# Side-chain requirements for a minibinder to a Bacillales S33 protein

A phenylalanine projects from a helix at the heart of the binding site on the target, a serine aminopeptidase S33 domain-containing protein from Bacillales. Around it lie aliphatic side chains, a threonine-proline loop and several charged residues. The binder is a helical miniprotein of 68 residues. All structures and binding effects described here are computed predictions, not laboratory measurements.

Target sequence: MIGCLLIHGFTGSPYEVEPIARHFEGRGWRIEAPVLAGHDGHELSLRQVTWQDWIRSAEEVLQDMLLTCRSVYVVGFSMGGLIAAHLAARYPVDKLVLLSASLFYINPRQLFKDAANIIKQHFTTGADAKEVYRRYLRKATSTPPRAVIHFRHLVKILKQELPHVTVPTLIIQGGKDDLVEPRSAEYIYSTIRSEEKYLHILPESKHIICHDCEQEQLLSLIDNFLDPGHHEHEGEIKSES

Starting binder: MLEELKAAILKRLPGEIAAKLIDQLREWANNEDVLFGPDDSPRARREFEERLRDLEREARRRGWPLRP

In silico complex, binder last:
């Protein structure tokens, strides 16, 4: 049995990686998308949690998968990308995927600037606008300053572990990502010591890459990397860059 | 920075949600070393505090449930 661990980002939820879980449904894989410590429930509960608690949330699931799965893949989004790389450096992970992986500290003032824009956009159209509004207000109303301090510590420490990543690795980042510069993906690519590594920039995508306009291309890249024979038996989908 | 957010809060948010957001802004203002870096001027810090106080006063006038 193949295991696939999906790790969401800071102040997010498994929603951020859900399209990947959905794409691989029905392949006989054990797919796990744990909720990181303090990210469960209607509001974030981050006042009592540490950056080590976030790692432990994913690590415990990985340890269990390693007992039952012959091969384990780890996919990480944003902060979850750094956690994924950390786990891949320390455990027998077979493949690693990094999506919009964050190497830079969050500027909390940007959170409030984005809140103003999201509030204004709530009165435009579409169900997508309502969901974006709801998710963003959750961040804005329940992210304490100490959580950002812990996130900054996590980034500082886990960035130093990147040279210990040696597994096959796929790195994908949006070309219009306004939170994480595309140079972050280039830094990760040059710093990991994997013999097999790939870097792709999706030119029209922003930060939440799994729910953006190039989702089909994203899923195709991930599918070709994680399950490289599948679509040859399922149809005519061509892998193009 | 706060002026656009203040306008959006006062114009568009239900009072209970607005109060939660204003309380969060106050918590950030009480931790200004996390909110502001060394490149931010003392004026930027003062302006943030002034706009937040204005917002808190208006929220109280509206009867919104701010923390004490």
């Amino acid at each position: 049995m193949i295991g696939c661990l999906l790790i969401h980002g800071f102040t997010g939820s498994p929603y951020e990686v859900e399209p990947i879980a959905r794409h691989f449904e029905g392949r006989g894989w054990r797919i796990e998308a744990p909720v990181l410590a303090g990210h469960d429930g209607h509001e974030l509960s981050l006042r009592q949690v540490t950056w080590q608690d976030w790692i432990r949330s994913a690590e415990e699931v990985l340890q269990d998968m390693l007992l039952t799965c012959r091969s384990v893949y780890v996919v990480g989004f944003s902060m979850g990308g750094l956690i994924a790389a950390h786990l891949a450096a320390r455990y027998p992970v077979d493949k690693l995927v990094l999506l919009s992986a964050s190497l830079f500290y969050i500027n909390p003032r940007q959170l409030f600037k984005d809140a103003a824009n999201i509030i204004k956009q709530h009165f435009t159209t579409g169900a997508d606008a309502k969901e974006v509004y709801r998710r963003y207000l959750r961040k804005a109303t329940s992210t304490p300053p100490r959580a950002v301090i812990h996130f900054r510590h996590l980034v500082k420490i886990l960035k130093q572990e990147l040279p210990h990543v040696t597994v096959p690795t796929l790195i994908i980042q949006g070309g219009k990502d306004d939170l994480v510069e595309p140079r972050s993906a280039e830094y990760i690519y040059s710093t990991i010591r994997s013999e097999e590594k790939y870097l792709h920039i999706l030119p029209e995508s922003k930060h939440i890459i799994c729910h953006d306009c190039e989702q089909e291309q994203l899923l195709s890249l991930i599918d070709n990397f994680l399950d490289p024979g599948h679509h040859e038996h399922e149809g005519e989908i061509k892998s193009e860059s | 920075m706060l002026e656009e957010l203040k306008a959006a809060i006062l114009k568009r948010l239900p009072g209970e949600i607005a109060a939660k957001l204003i309380d969060q802004l106050r918590e950030w203002a009480n931790n200004e070393d996390v909110l502001f870096g060394p490149d931010d001027s003392p004026r930027a810090r003062r302006e943030f505090e002034e706009r937040l106080r204005d917002l808190e006063r208006e929220a109280r006038r509206r009867g919104w449930p701010l923390r004490p």

The binder's first helix lies against the target's F112, A116 and I119. Its second helix meets F112 and the target stretch from A140 to V148, and the following loop reaches the target's R109 and R152. Below, E43, R47 and all residues numbered above 100 belong to the target. Every edit is made in the binder, and each variant is built on and compared with the current lead, initially the starting design.

## 1. Position 4

Changing E to W at position 4 lowers predicted affinity. The glutamate, in the first helix, only grazes A116 and K120, and with tryptophan the binder cannot be placed reliably. The large ring may be hard to accommodate at this edge.

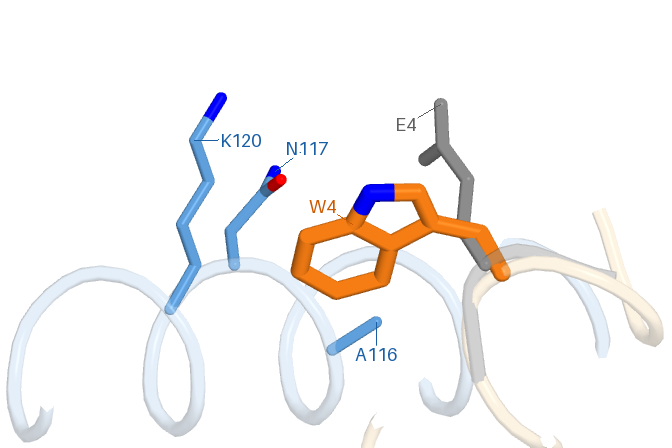
E to W at position 4, with the old side chain gray, the new one orange, and target residues A116, N117 and K120 blue. In every panel, a dashed line is a polar contact in that particular model; the discussion ignores those that don't recur across predictions.

## 2. Position 28

With W to F at position 28, the binder is predicted to bind more tightly, and this variant becomes the current lead. This second-helix residue occupies a largely nonpolar pocket formed by P108, F112, T143, P144, P145 and V148. Phenylalanine keeps that packing but gives up a hydrogen bond to the T143 backbone. The binder's M1, L21 and Q24 all gain contact with F112, suggesting that the smaller ring lets its neighbors settle closer.

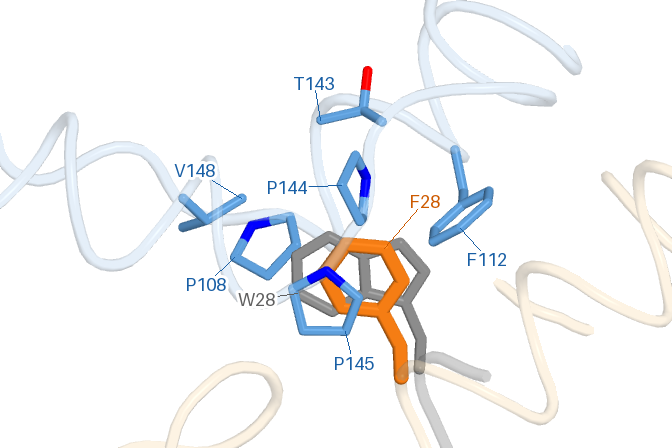
W to F at position 28, among target residues P108, F112, T143, P144, P145 and V148.

## 3. Positions 12, 28 and 31

Combining R to I at position 12, F to Y at position 28 and N to L at position 31 decreases predicted affinity. I12 keeps I119 and F123 and adds K120, while L31 stays against P145. Y28, however, lacks phenylalanine's contacts with T143 and P144, and the binder's K20 loses its salt bridge to E43. This variant alone cannot apportion the loss among the edits.

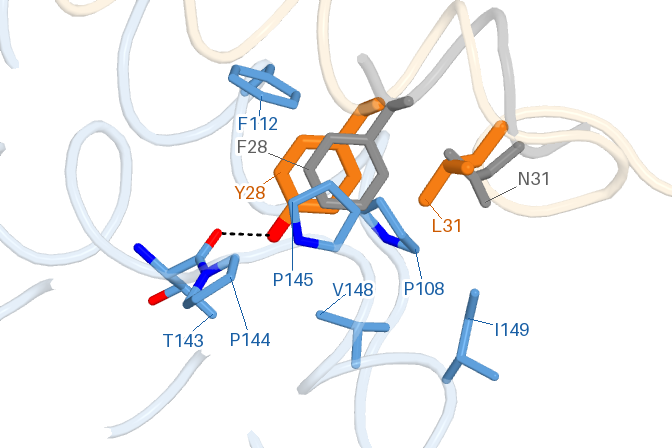
F to Y at position 28 and N to L at position 31, with target residues including F112, P145 and I149.

## 4. Positions 12, 28 and 34

A variant carrying R to Y at position 12, F to L at position 28 and V to A at position 34 scores far below the current lead. Y12 retains arginine's partners and adds K120, but L28 touches only F112. In the loop, A34 keeps I149 and a backbone hydrogen bond to R152 while losing P145 and V148. Shrinking both side chains probably leaves their shared nonpolar patch poorly covered.

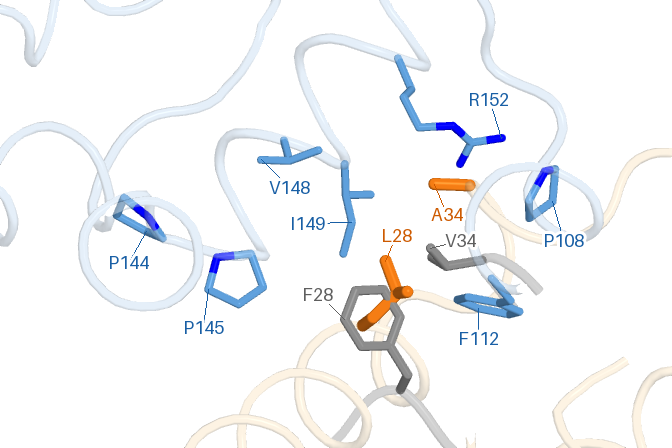
F to L at position 28 and V to A at position 34, with target residues including F112, V148, I149 and R152.

## 5. Positions 12, 28 and 32

Together, R to I at position 12, F to Y at position 28 and E to P at position 32 increase predicted affinity, and all three pass into the current lead. Y28 preserves the pocket contacts and restores a hydrogen bond to the T143 backbone, plausibly combining a compact ring with the donor that phenylalanine lacks. I12, in the first helix, keeps I119 and exchanges F123 for K120. Position 32 has no persistent target contact before or after, although proline may stiffen the loop. No single edit can be credited.

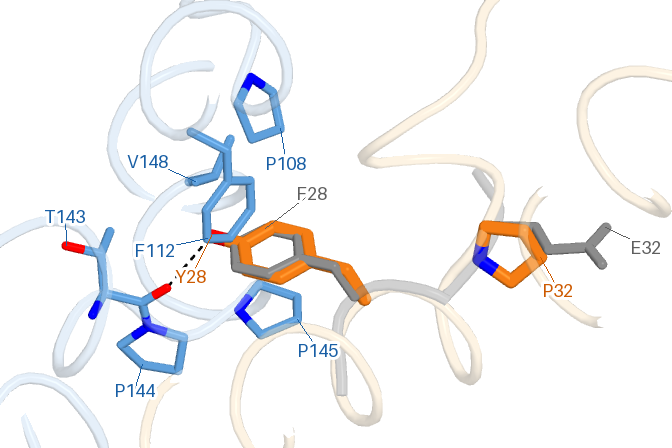
F to Y at position 28 and E to P at position 32, with target residues including F112, T143 and P145.

## 6. Positions 13, 20 and 34

The combination of L to I at position 13, K to L at position 20 and V to N at position 34 is predicted to be very harmful. In the current lead, L13 touches I119 and L137, K20 pairs with E43, and V34 covers P145, V148 and I149. The variant has no dependable docked structure, so the removed charge and the polar amide facing a nonpolar patch are only candidate causes.

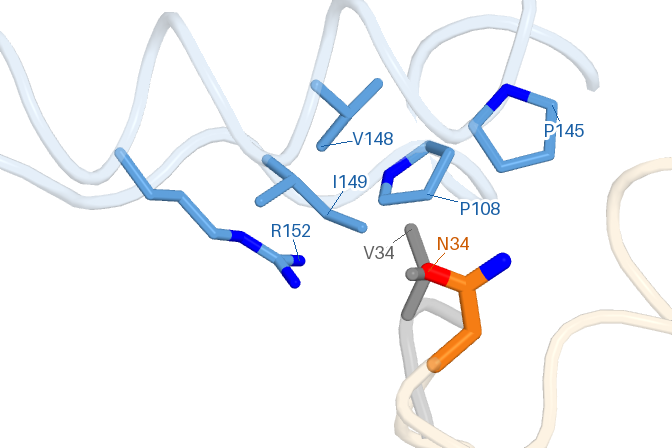
V to N at position 34, overlaid on the earlier design's pose, with target residues P108, P145, V148, I149 and R152.

## 7. Positions 5, 8 and 24

With L to F at position 5, A to W at position 8 and Q to L at position 24, predicted affinity is much lower. L5 ordinarily fits against F112 and A116, A8 meets I119, and Q24 hydrogen-bonds to the T143 backbone. The variant's placement is uncertain. Larger rings may crowd the first helix, and leucine's side chain cannot supply the hydrogen bond.

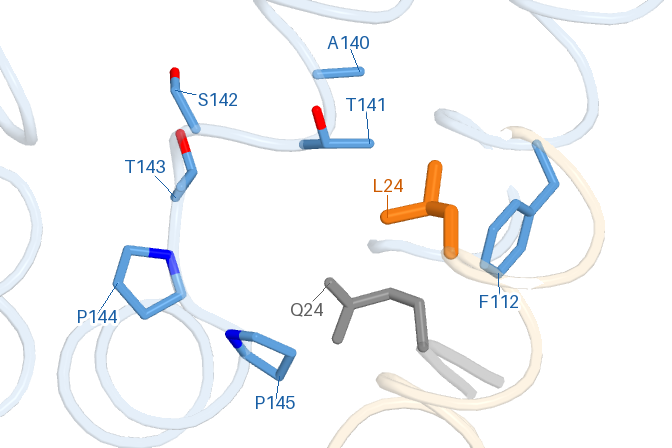
Q to L at position 24, beside the target's F112 and A140 through P145.

## 8. Position 31

On its own, N to L at position 31 sharply decreases predicted affinity. Both side chains touch P145, so local contacts do not explain the effect, although the K20 salt bridge to E43 again disappears. Asparagine may support a backbone turn after the second helix that leucine disfavors. The result suggests that this edit also contributes to the loss in variant 3.

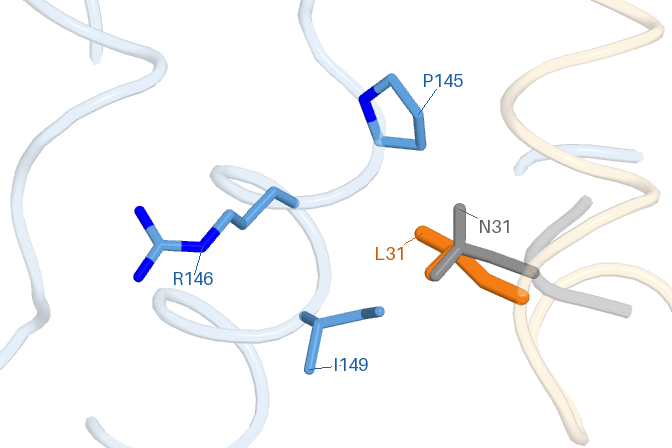
N to L at position 31, near target residues P145, R146 and I149.

## 9. Position 33

The edit D to E at position 33 is predicted to be harmless but brings no clear gain, and the current lead keeps aspartate. Either acidic residue merely brushes R152, consistent with a peripheral loop position that can absorb an extra methylene group.

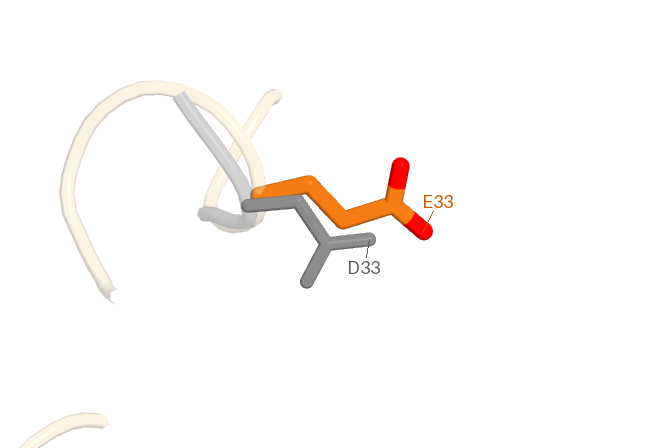
D to E at position 33, with no target residue near enough to draw.

## 10. Position 13

After L to Y at position 13, the binder is predicted to bind far more weakly. From the loop between the first two helices, leucine touches both I119 and L137. Tyrosine retains L137 and gains a hydrogen bond to the A115 backbone, but loses I119. The new polar contact apparently cannot replace a close aliphatic fit.

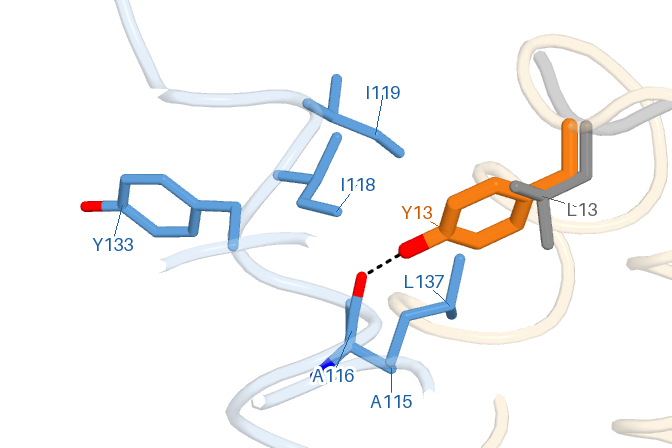
L to Y at position 13, with target residues including A115, I119, Y133 and L137.

## 11. Positions 4, 24 and 28

The variant with E to L at position 4, Q to N at position 24 and Y to L at position 28 scores far below the current lead. Position 4 shifts from K113 to A116, N24 touches only P145, and L28 retains only P145 and V148. Positions 24 and 28 thus both lose F112 and their hydrogen bonds to T143, which probably loosens the second helix's hold.

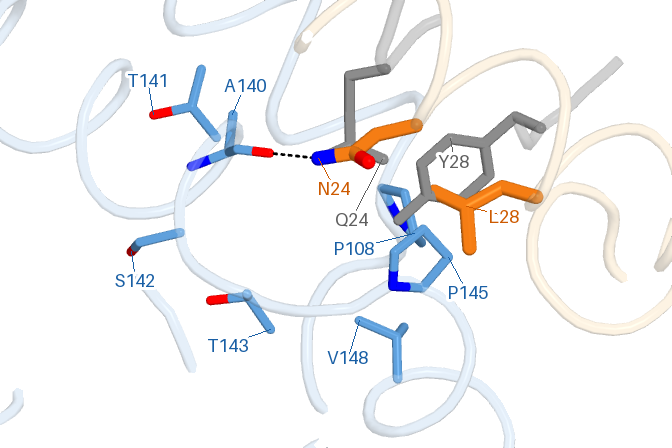
Y to L at position 28 and Q to N at position 24, with target residues including T141, T143, P145 and V148.

## 12. Position 5

Changing L to K at position 5 is predicted to be very harmful. Leucine lies against F112 and A116, whereas the lysine variant yields no trustworthy arrangement of the complex. The cost of burying a charge against this nonpolar surface is a likely reason.

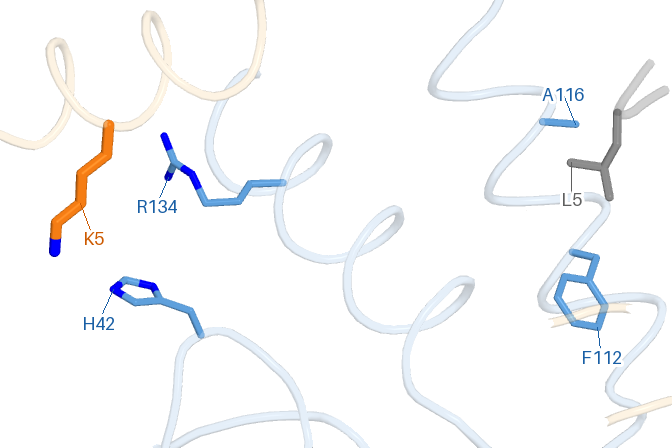
L to K at position 5, overlaid on the earlier design's pose, with target residues H42, F112, A116 and R134.

## 13. Position 40

With D to P at position 40, predicted affinity is essentially unchanged, and the edit is not carried forward. This loop position loses its salt bridge to R109, and the binder's L35 loses contact with P108. The ion pair seems to contribute little, perhaps because water competes for both charges.

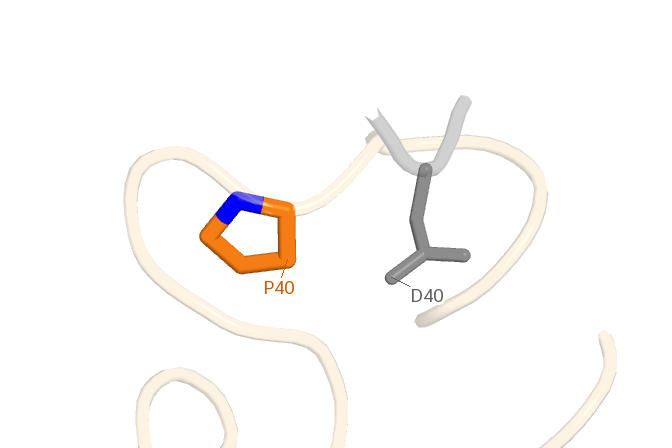
D to P at position 40, with the old binder overlaid on the new pose and no target residue near enough to draw.

## 14. Position 28

Made alone, Y to L at position 28 greatly decreases predicted affinity. The edit removes the pocket-filling ring and its hydrogen-bonding hydroxyl, and no reliable binding geometry emerges. Since phenylalanine is accommodated without that hydroxyl, the missing ring is the likelier cause, consistent with variants 4 and 11.

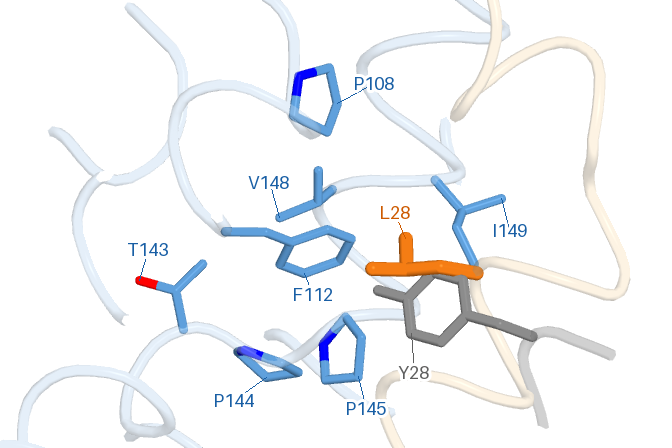
Y to L at position 28, with target residues including P108, F112, T143 and V148.

## 15. Position 20

The variant with K to F at position 20 is predicted to bind much more weakly. This second-helix lysine pairs with E43 and rests against T141, while the variant's contacts cannot be assigned with confidence. As in variant 6, a nonpolar side chain may be a poor partner for the target's carboxylate.

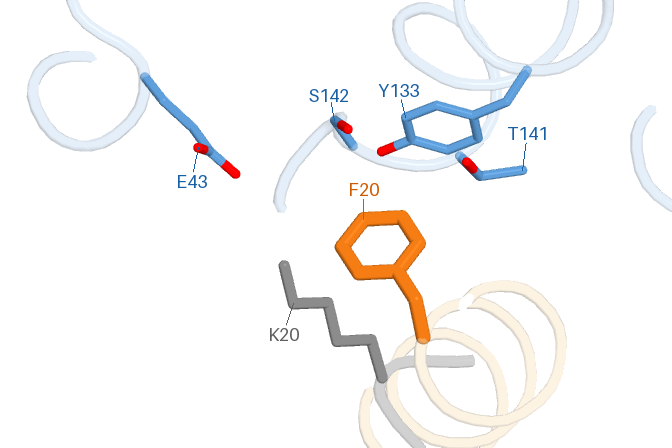
K to F at position 20, near target residues E43, Y133, T141 and S142.

## 16. Positions 4, 13 and 24

With E to A at position 4, L to F at position 13 and Q to N at position 24, predicted affinity is far lower. A4 loses K113, and F13 trades I119 for Y133. N24 again touches only P145, and even the unedited Y28 loses P144 and its hydrogen bond to T143. Asparagine may be too short to stand in for glutamine, though its effect is not isolated.

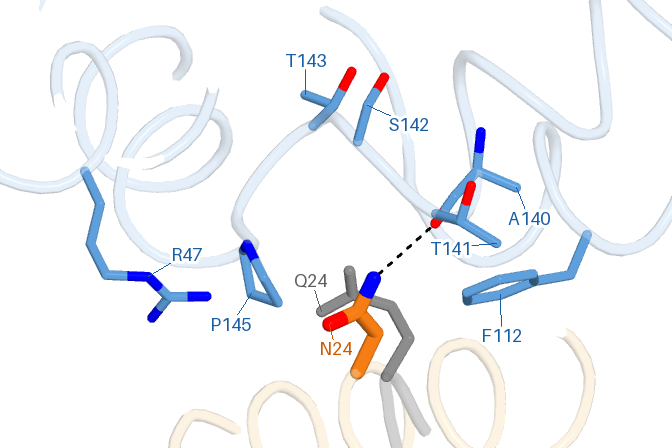
Q to N at position 24, with target residues including F112, T141, T143 and P145.

## 17. Position 24

The edit Q to K at position 24 is predicted to be harmful and is not kept. Lysine still touches F112 and T141 but loses the hydrogen bond to T143. It pairs with E43 while the binder's K20 ceases to, and it lies near the like-charged R47. The binder's E27 also approaches E43. The new salt bridge therefore appears only to displace an existing one while adding repulsion.

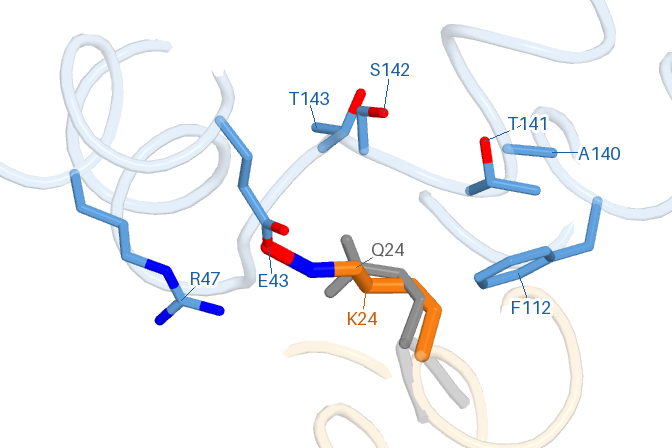
Q to K at position 24, with target residues including E43, R47, F112 and T143.

## The resulting design and the target's preferences

The best design is variant 5, with predicted affinity far higher than that of the start and a confidently modelled interface. Its net edits are R to I at position 12, W to Y at position 28 and E to P at position 32.

Final binder: MLEELKAAILKILPGEIAAKLIDQLREYANNPDVLFGPDDSPRARREFEERLRDLEREARRRGWPLRP

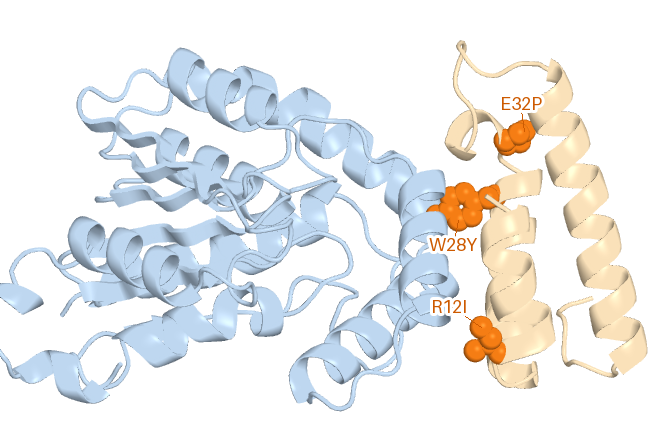
The whole final complex, with the target pale blue, the binder pale orange and side chains that differ from the start as orange spheres.

The predictions favor an aromatic ring at binder position 28, in the pocket beside the target's F112. Phenylalanine scores above tryptophan, tyrosine adds a backbone hydrogen bond in the best design, and leucine is strongly disfavored. Nearby, they favor specific polar residues: glutamine at 24 to reach the T143 backbone, lysine at 20 to pair with E43, and asparagine at 31 beside P145. Leucines at 5 and 13 suit the nonpolar surface running from F112 to I119 and L137. Alanine at 8, isoleucine at 12, proline at 32 and valine at 34 also appear suitable, though only combined edits support them.

Loop positions 33 and 40 tolerate the edits tried. Elsewhere, the predictions argue against bulky aromatics at 4 and 13, a positive charge at 5 or 24, and nonpolar replacements at 20 and 31. A new hydrogen bond or salt bridge is not expected to help here when it costs the packing or pairing already in place.